Side-chain swaps in a minibinder against the glycine cleavage system transcriptional activator

The target was the bacterial glycine cleavage system transcriptional activator. The site lay near the start of its chain, where helices and adjoining loops presented a mix of hydrophobic side chains, threonines and histidines. All structures and binding effects described here were computed with a model rather than measured.

Target sequence: MPLPLFLLTKLRAFESVARHGSFKRAAEELHVTQSALSHHVRHLEAELGMPLVLRSHRRIELTAEGRQLCADCAQGFQGLEAAIDRLRRAARPDTLTLSVAPYFSARWLTPRLGRLWARHPRLHLQLHHAYQPADFLRDPVDAGIGWGDGRWPGVEARLVVPGTLTPVCSPAFLATLPRKIKPRDLRGRRLFHEFDAAHWSAWFATTGVDAGPLDTTRIDDSHALRRTALDGHGFALFFTALVREDLDAGLLVAPFAHTVDPGSAYYLVRPEDRAPSAALQSFTQWLMDEVASAPFA

Starting minibinder, 83 residues: SLFDELEAEGKRRFRRALDEYGGDPEALRAAFPRVRDEYDAYVEDALDAAGVTDPEEREDYREFVRMLISEVKFIFDLVRAAN

Modelled complex:
Amino acid sequence: MPLPLFLLTKLRAFESVARHGSFKRAAEELHVTQSALSHHVRHLEAELGMPLVLRSHRRIELTAEGRQLCADCAQGFQGLEAAIDRLRRAARPDTLTLSVAPYFSARWLTPRLGRLWARHPRLHLQLHHAYQPADFLRDPVDAGIGWGDGRWPGVEARLVVPGTLTPVCSPAFLATLPRKIKPRDLRGRRLFHEFDAAHWSAWFATTGVDAGPLDTTRIDDSHALRRTALDGHGFALFFTALVREDLDAGLLVAPFAHTVDPGSAYYLVRPEDRAPSAALQSFTQWLMDEVASAPFA
Amino acid sequence: SLFDELEAEGKRRFRRALDEYGGDPEALRAAFPRVRDEYDAYVEDALDAAGVTDPEEREDYREFVRMLISEVKFIFDLVRAAN
């Protein structure tokens, strides 16, 4: 180890003081006196040759260097915690922790879990729902299923569900429009999307209709976007692959064949620098088999 | 300062133990409590020699050292596991 001995002690002392904004609270957290803790912080400043903490106020203030070091230390200690958590989970070889996009989890994955457990009855899933891609350095997860372009640094990504979009609305809303609706009938109407208004522009381009000025509203949650369409507020650009159940049930209609490719999809992701566990391999094979056996809508 | 002297001596003692025993897990496991106890005794002697008689002041130095020893314990455990 090239790091100087006792540097971690000093960094831990500093990070706790900076996070709490108080030597007293940091000393309580670390189970030492404030005097002992203060000396560790001063030793760090001396070793670095610069101040990190300013003593001119009743409250703790950080220098610019102190703020940066605090953020870097917090991320580093989070990474160590995640590594320890992964080791603890390895003592339970049938457990798999996934970070999963909420809409995919609810509408695609969860309905299929019965078949997963029939095939792998000992597999224990822990699902953590997040909109952000999994950060395998900080998050205590084995793999993730999330939305993106498939190009993440340090990650192996496999396509699960394509991200193509099409306009959907409620049958009741459609009934308020001309009987033989055409793409031009959407011009000037309120339109809804999750990601980018440019996707509506691209959809109109596939139709050959000059869209003109668009009246778009962004709803950055797939469940809320689906609800907007169900409640009859207008057309939403929505996942062709994840709307089939609603179409079959007559809850939503997709009156146009035109679709748009947003350049993103749902991917299974894992760290490329680690071999997958047996649990992850089993889940991955089941997932790919489910994808291969089901037609996308 | 006395804090500086205690840290420097601790660094020297535990570095020497890592250098001497770091390739032998059983020897390293046995060395840690021995070196820790010797260093604790050194700390008490250094406090006496410096004329530090106030119990609260002595405890400040001991708690400072305790944090250092906690890191060393962690490092020794990692080195043992690597072998």

The binder met the site with its first and third helices. From helix 1, Phe3 lay against target His39, Asp4 and Glu7 hydrogen bonded to target His43, and Glu7 formed a salt bridge with target Lys10. Helix 3 ran from target Thr33 and Ser35, past His40, to Thr9 and Phe6. Each round was built on the running best and compared with it.

The predicted outcome of E63S, the first round, was a large gain in binding. In helix 3, binder Glu63 had only rested against target Val32. Serine instead sat against the neighbouring Thr33 and hydrogen bonded to its backbone. A short hydroxyl side chain probably suited this loop because it could reach an exposed backbone group at close range, without a long, charged side chain to accommodate. E63S was carried forward.

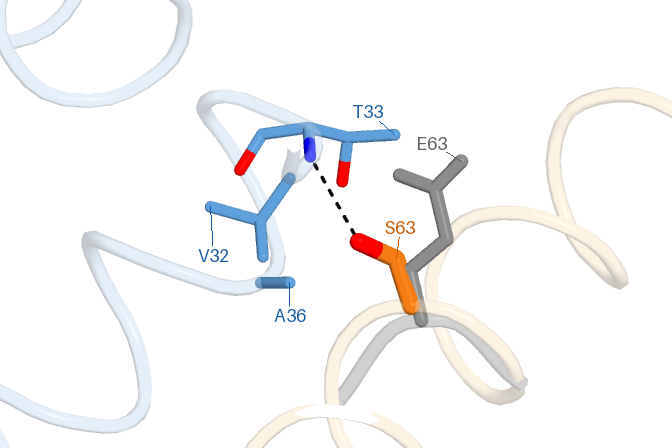
E63S, with the old side chain in gray, the new one in orange, and target Val32, Thr33 and Ala36 in blue. Here and below, any dashes link polar atoms that lie close in one sampled model; some don't hold up in repeat predictions, and the text doesn't count them.

With M67Y in round two, the binder was expected to bind less strongly. Its Met67, in helix 3, had nestled among target Thr9, Ala13, Val32 and His40. Tyrosine kept those neighbours, reached Leu30 and hydrogen bonded to the backbone of Thr9 and Ala13. However, the bond from its own backbone to Thr9 disappeared, and binder Leu68 also lost touch with that threonine. The rigid ring may have fitted less comfortably than flexible methionine, which stayed.

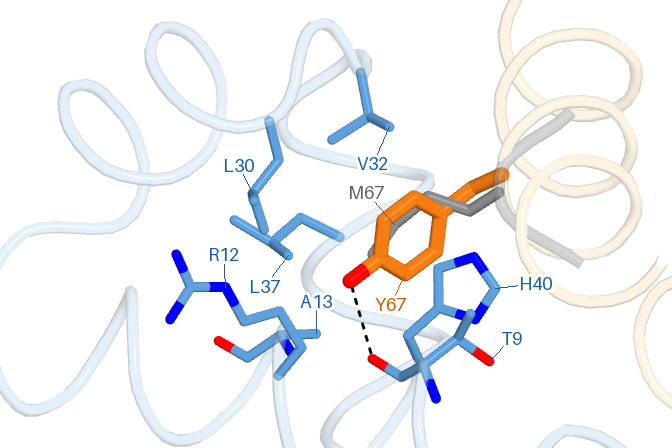
M67Y among target Thr9, Ala13, Leu30, Val32 and His40.

In round three, the binder bearing F64V+M67D was predicted to stick far worse than the running best. Binder Phe64, a turn away from Met67, had spanned target Ala36, His39, His40 and His43. The variant could not be placed reliably on the target, so there were no new contacts to interpret. Shrinking the ring and putting a charge into a partly hydrophobic patch were both plausible costs, but their effects could not be separated.

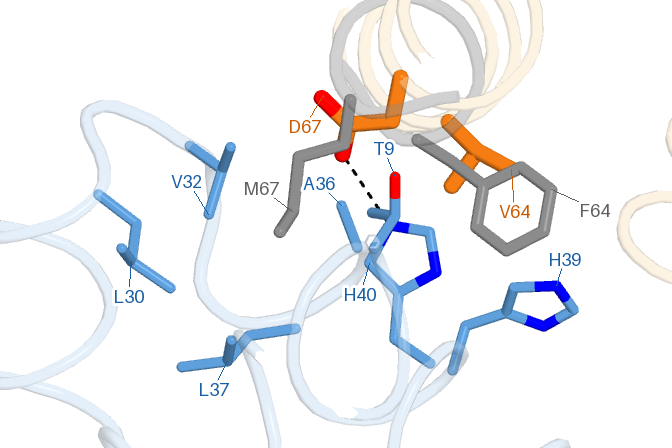
F64V+M67D with target Thr9, Val32, Ala36, His39 and His40.

Modelled affinity for F64M, in round four, declined from the running best. Methionine still touched target Ala36 and His39, and its backbone still bonded to His40, but the packing against His40 and His43 was gone. Binder Asp4 and Glu7 also lost their hydrogen bonds to target His43. New contacts elsewhere did not compensate, which suggested that a flat phenyl ring covered these histidines better than a narrow, flexible chain.

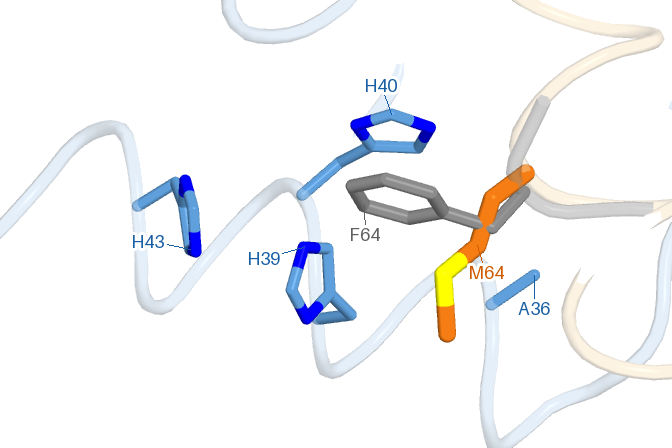
F64M beside target Ala36, His39, His40 and His43.

The computed outcome of R15S in round five was no real change in binding. Binder Arg15, in helix 1, had leaned on target Leu5, whereas serine hardly reached it. That contact apparently contributed little, and the running best stayed as it was.

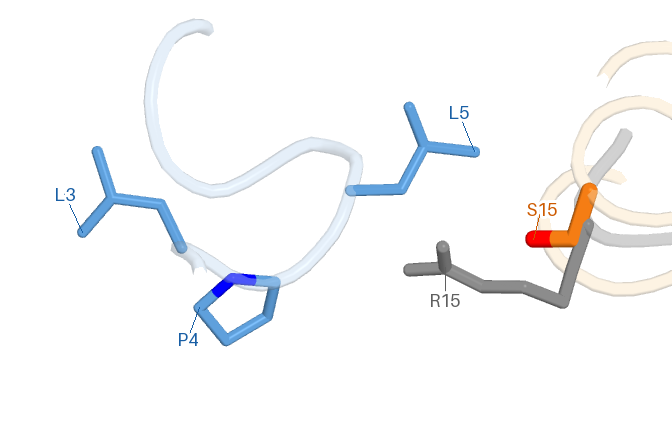
R15S near target Leu3, Pro4 and Leu5.

Given F3R+D4E in round six, the binder was predicted to hold the target less strongly. At the start of helix 1, Arg3 kept the contact that phenylalanine had made with target His39 and added a hydrogen bond. Glu4, however, found no stable partner, where aspartate had bonded to target His43. Binder Glu7 also came close to the like-charged target Glu47. The lost bond might have outweighed the new one, but neither swap was tested alone, and neither was kept.

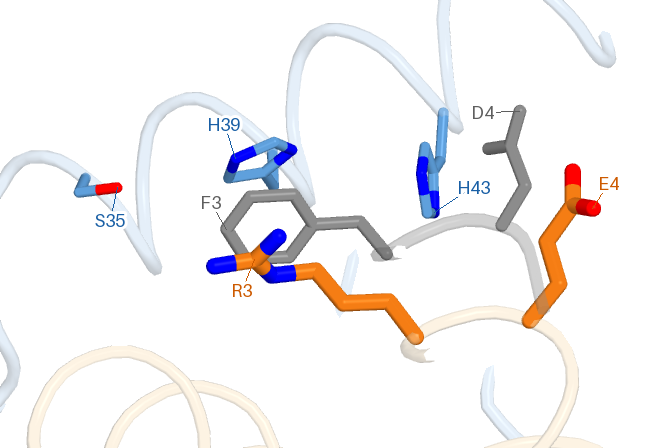
F3R+D4E with target Ser35, His39 and His43.

The binder carrying K11E+L68Y, in round seven, stuck worse than the running best in the model. In helix 1, Glu11 retained lysine's contacts with target Leu5 and Phe6, added Pro4 and bonded to the Leu5 backbone. In helix 3, Leu68 had touched target Phe6, Thr9 and His40, while tyrosine lay against Leu5 and Phe6. Hydrogen bonds were lost from binder Asp4 to target His43, from the Met67 backbone to Thr9, and from Glu71 to the Phe6 backbone. Together, the swaps seemed to shift the binder into a less favorable position.

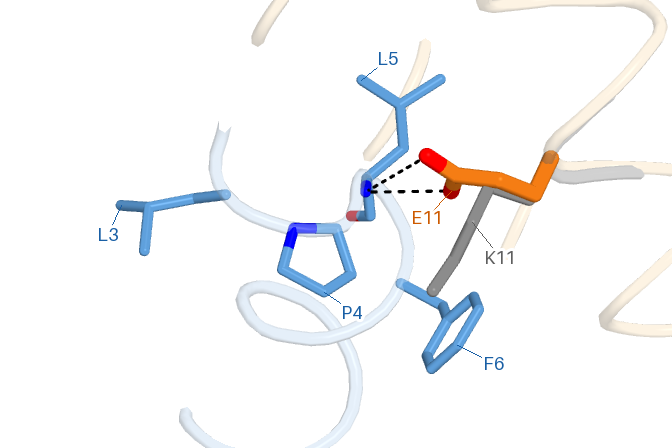
K11E near target Pro4, Leu5 and Phe6, with the old binder laid onto the new pose.

Predicted affinity for F64W, in round eight, fell far below the running best. Tryptophan kept phenylalanine's contacts with target Ala36, His39 and His40 and added a hydrogen bond to His40. It no longer lay against His43, though, and binder Glu7 approached target Glu47. The larger ring may have been a poor fit, although the contacts did not fully explain so large a drop.

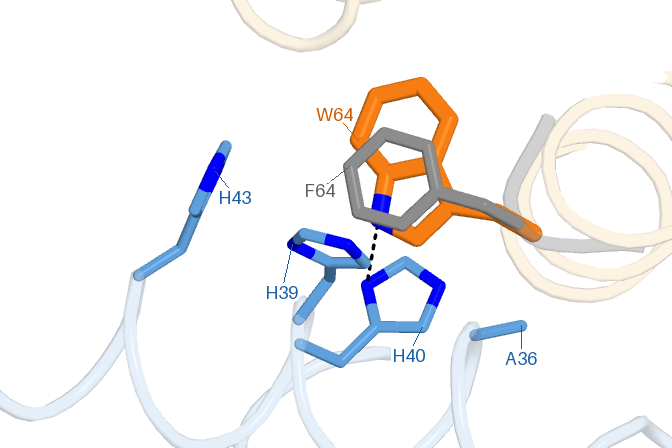
F64W against target Ala36, His39, His40 and His43.

In round nine, the modelled outcome of D4T+R15Q was a gain in binding. Binder Thr4 preserved the hydrogen bond that aspartate had made to target His43, while Gln15 only grazed target Leu5, where arginine had rested. No new contact accounted for the gain. The earlier neutral result at position 15 hinted that an uncharged partner for His43 was helpful, but glutamine could also have contributed. Both swaps joined E63S in the running best.

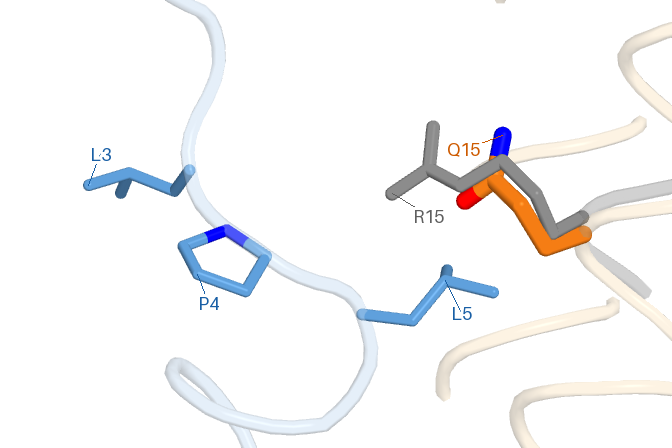
R15Q alongside target Leu3, Pro4 and Leu5.

With F3W+V72A in round ten, the binder was expected to bind more strongly. Its Trp3 lay against target His39 as phenylalanine had, and also hydrogen bonded to it. In helix 3, Ala72 largely gave up valine's contact with target Phe6, while binder Ile75 gained one with Leu5. The improvement came even though binder Met67 left target Ala13 and Glu7 neared target Glu47. An aromatic hydrogen bond donor may have suited His39, or the smaller alanine may have let helix 3 settle differently. Both swaps were carried forward.

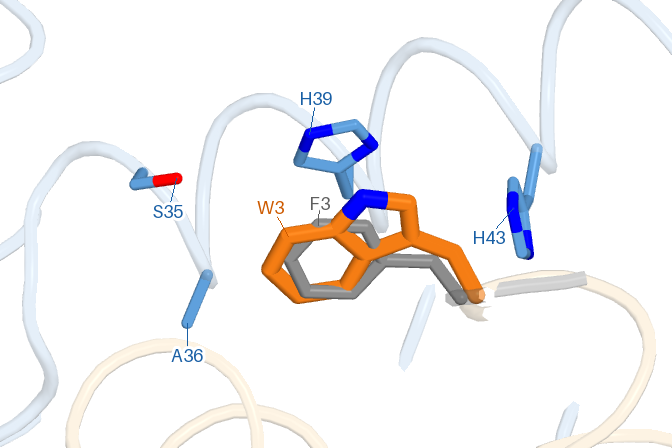
F3W beside target Ser35, Ala36, His39 and His43.

The binder bearing F64L+M67L, in round eleven, was computed to stick far worse than the running best. Leu64 touched target His39 and His40 but lost Ala36 and His43, and Leu67 kept target Thr9 and Val32 but lost His40. Binder Glu7 also lost its hydrogen bond to His43. Both positions remained hydrophobic, so the result suggested that shape and reach mattered as well.

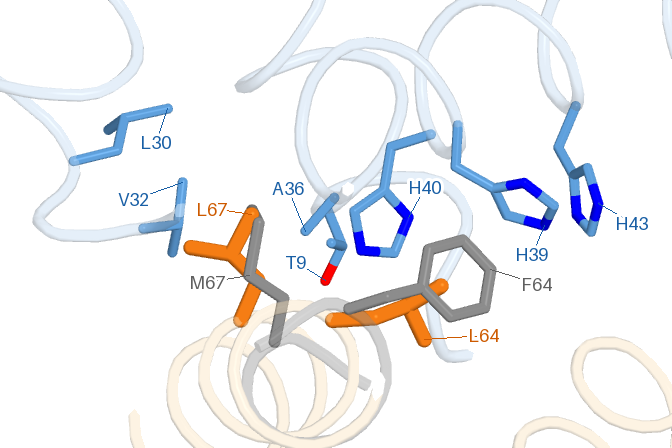
F64L+M67L among target Thr9, Val32, Ala36, His39, His40 and His43.

For K11G+F14W in round twelve, predicted affinity declined from the running best. In helix 1, Lys11 had lain against target Phe6, while Phe14 had scarcely reached it. The swaps reversed those roles, with Trp14 making the contact and Gly11 nearly out of range, and binder Ile75 lost target Leu5. Glycine might also have destabilized the helix, although its effect was not isolated. The pair was dropped.

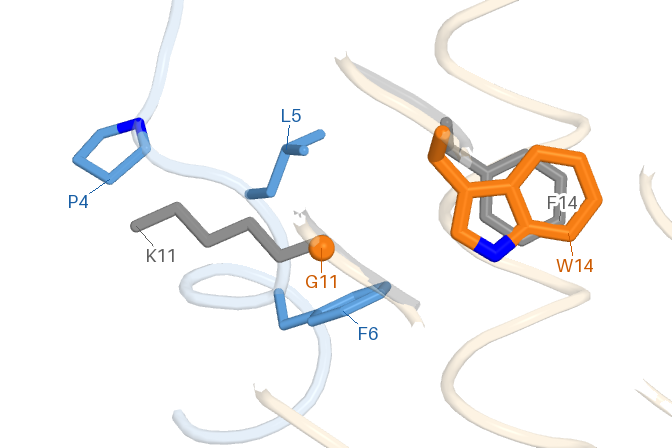
K11G+F14W near target Pro4, Leu5 and Phe6.

The predicted outcome of W3Y+F64R in round thirteen was a large loss of binding. Binder Trp3 and Phe64 had both engaged target His39, with Phe64 also covering Ala36, His40 and His43. The model gave no trustworthy arrangement for the new complex. Replacing the phenyl ring with a long, charged side chain was a likely cause given the other results at position 64, but Tyr3 could have shared the blame.

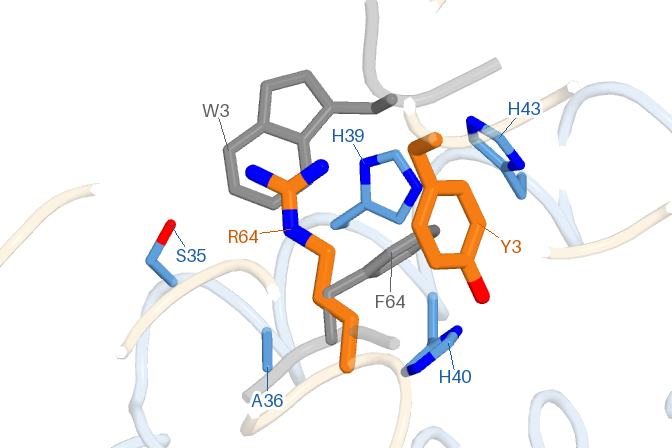
W3Y+F64R with target Ala36, His39, His40 and His43.

Given E71I in round fourteen, the binder was expected to bind far less strongly. Its Glu71, in helix 3, had hydrogen bonded to the backbone of target Phe6 and Thr9 and to the Thr9 side chain, while touching Phe6 and Leu8. Isoleucine merely rested on Leu8 and Thr9, and binder Met67 lost its backbone bond to Thr9. The carboxylate had probably capped exposed amide groups at the start of a target helix, which a hydrocarbon side chain could not do.

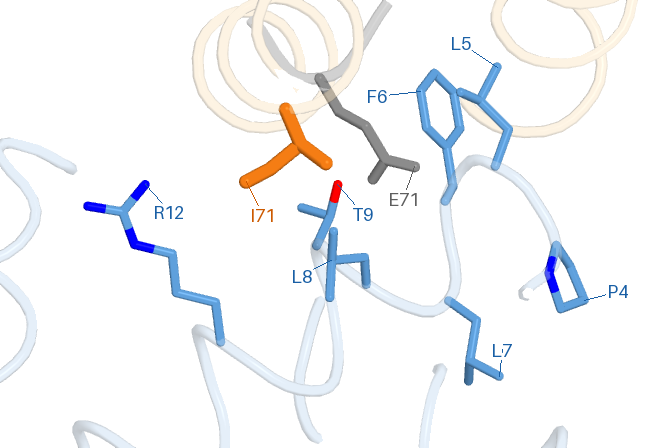
E71I beside target Phe6, Leu7, Leu8 and Thr9.

In round fifteen, the binder carrying F14K was predicted to stick far worse than the running best. Binder Phe14 had only brushed target Leu5 and Phe6, and lysine actually made closer contact with Phe6. Meanwhile, binder Lys11 came near the like-charged target Lys10 and Ile75 lost Leu5, although Glu7 moved clear of Glu47. These mixed changes did not readily explain the size of the loss. Added positive charge may have been unwelcome, or Phe14 may have supported the binder's own fold.

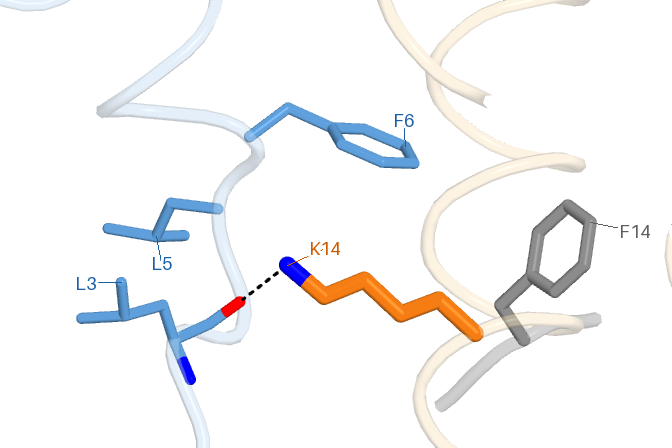
F14K near target Leu3, Leu5 and Phe6.

The best design overall came from round ten and carried F3W+D4T+R15Q+E63S+V72A. Its predicted binding was far better than that of the starting design, and its interface was modelled with confidence.

Final sequence: SLWTELEAEGKRRFQRALDEYGGDPEALRAAFPRVRDEYDAYVEDALDAAGVTDPEEREDYRSFVRMLISEAKFIFDLVRAAN

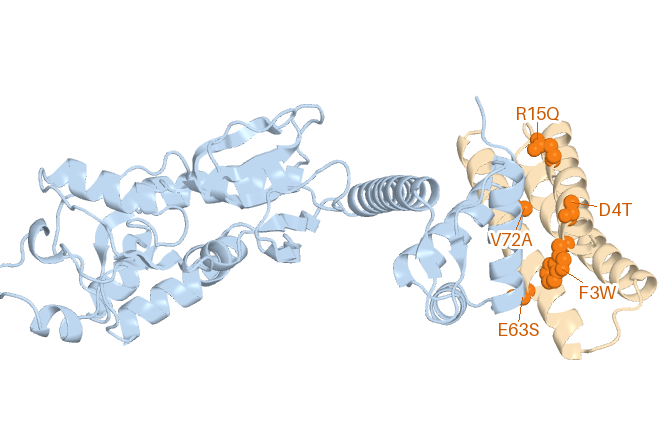
The whole final complex, with the target in pale blue, the binder in pale orange, and the side chains that differ from the start as orange spheres.

The predictions favored an interface carried mainly by binder helix 3. That meant a small hydrogen bonding serine at 63 for the target Thr33 loop, phenylalanine at 64 across target Ala36 and the histidines, and glutamate at 71 for the backbone of target Phe6 and Thr9. Flexible methionine at 67 fitted between target Thr9, Val32 and His40, with Leu68 alongside. On helix 1, the favored design kept Glu7 paired with target Lys10 and His43, and Lys11 against Phe6. Trp3 with Ala72, and Thr4 with Gln15, were supported only as pairs.

The predictions argued against replacing binder Phe64, putting tyrosine at 67, removing the polar group at 71 or placing lysine at 14. An extra hydrogen bond was no guarantee of stronger predicted binding, particularly when it came at the expense of existing contacts with target Thr9 or His43.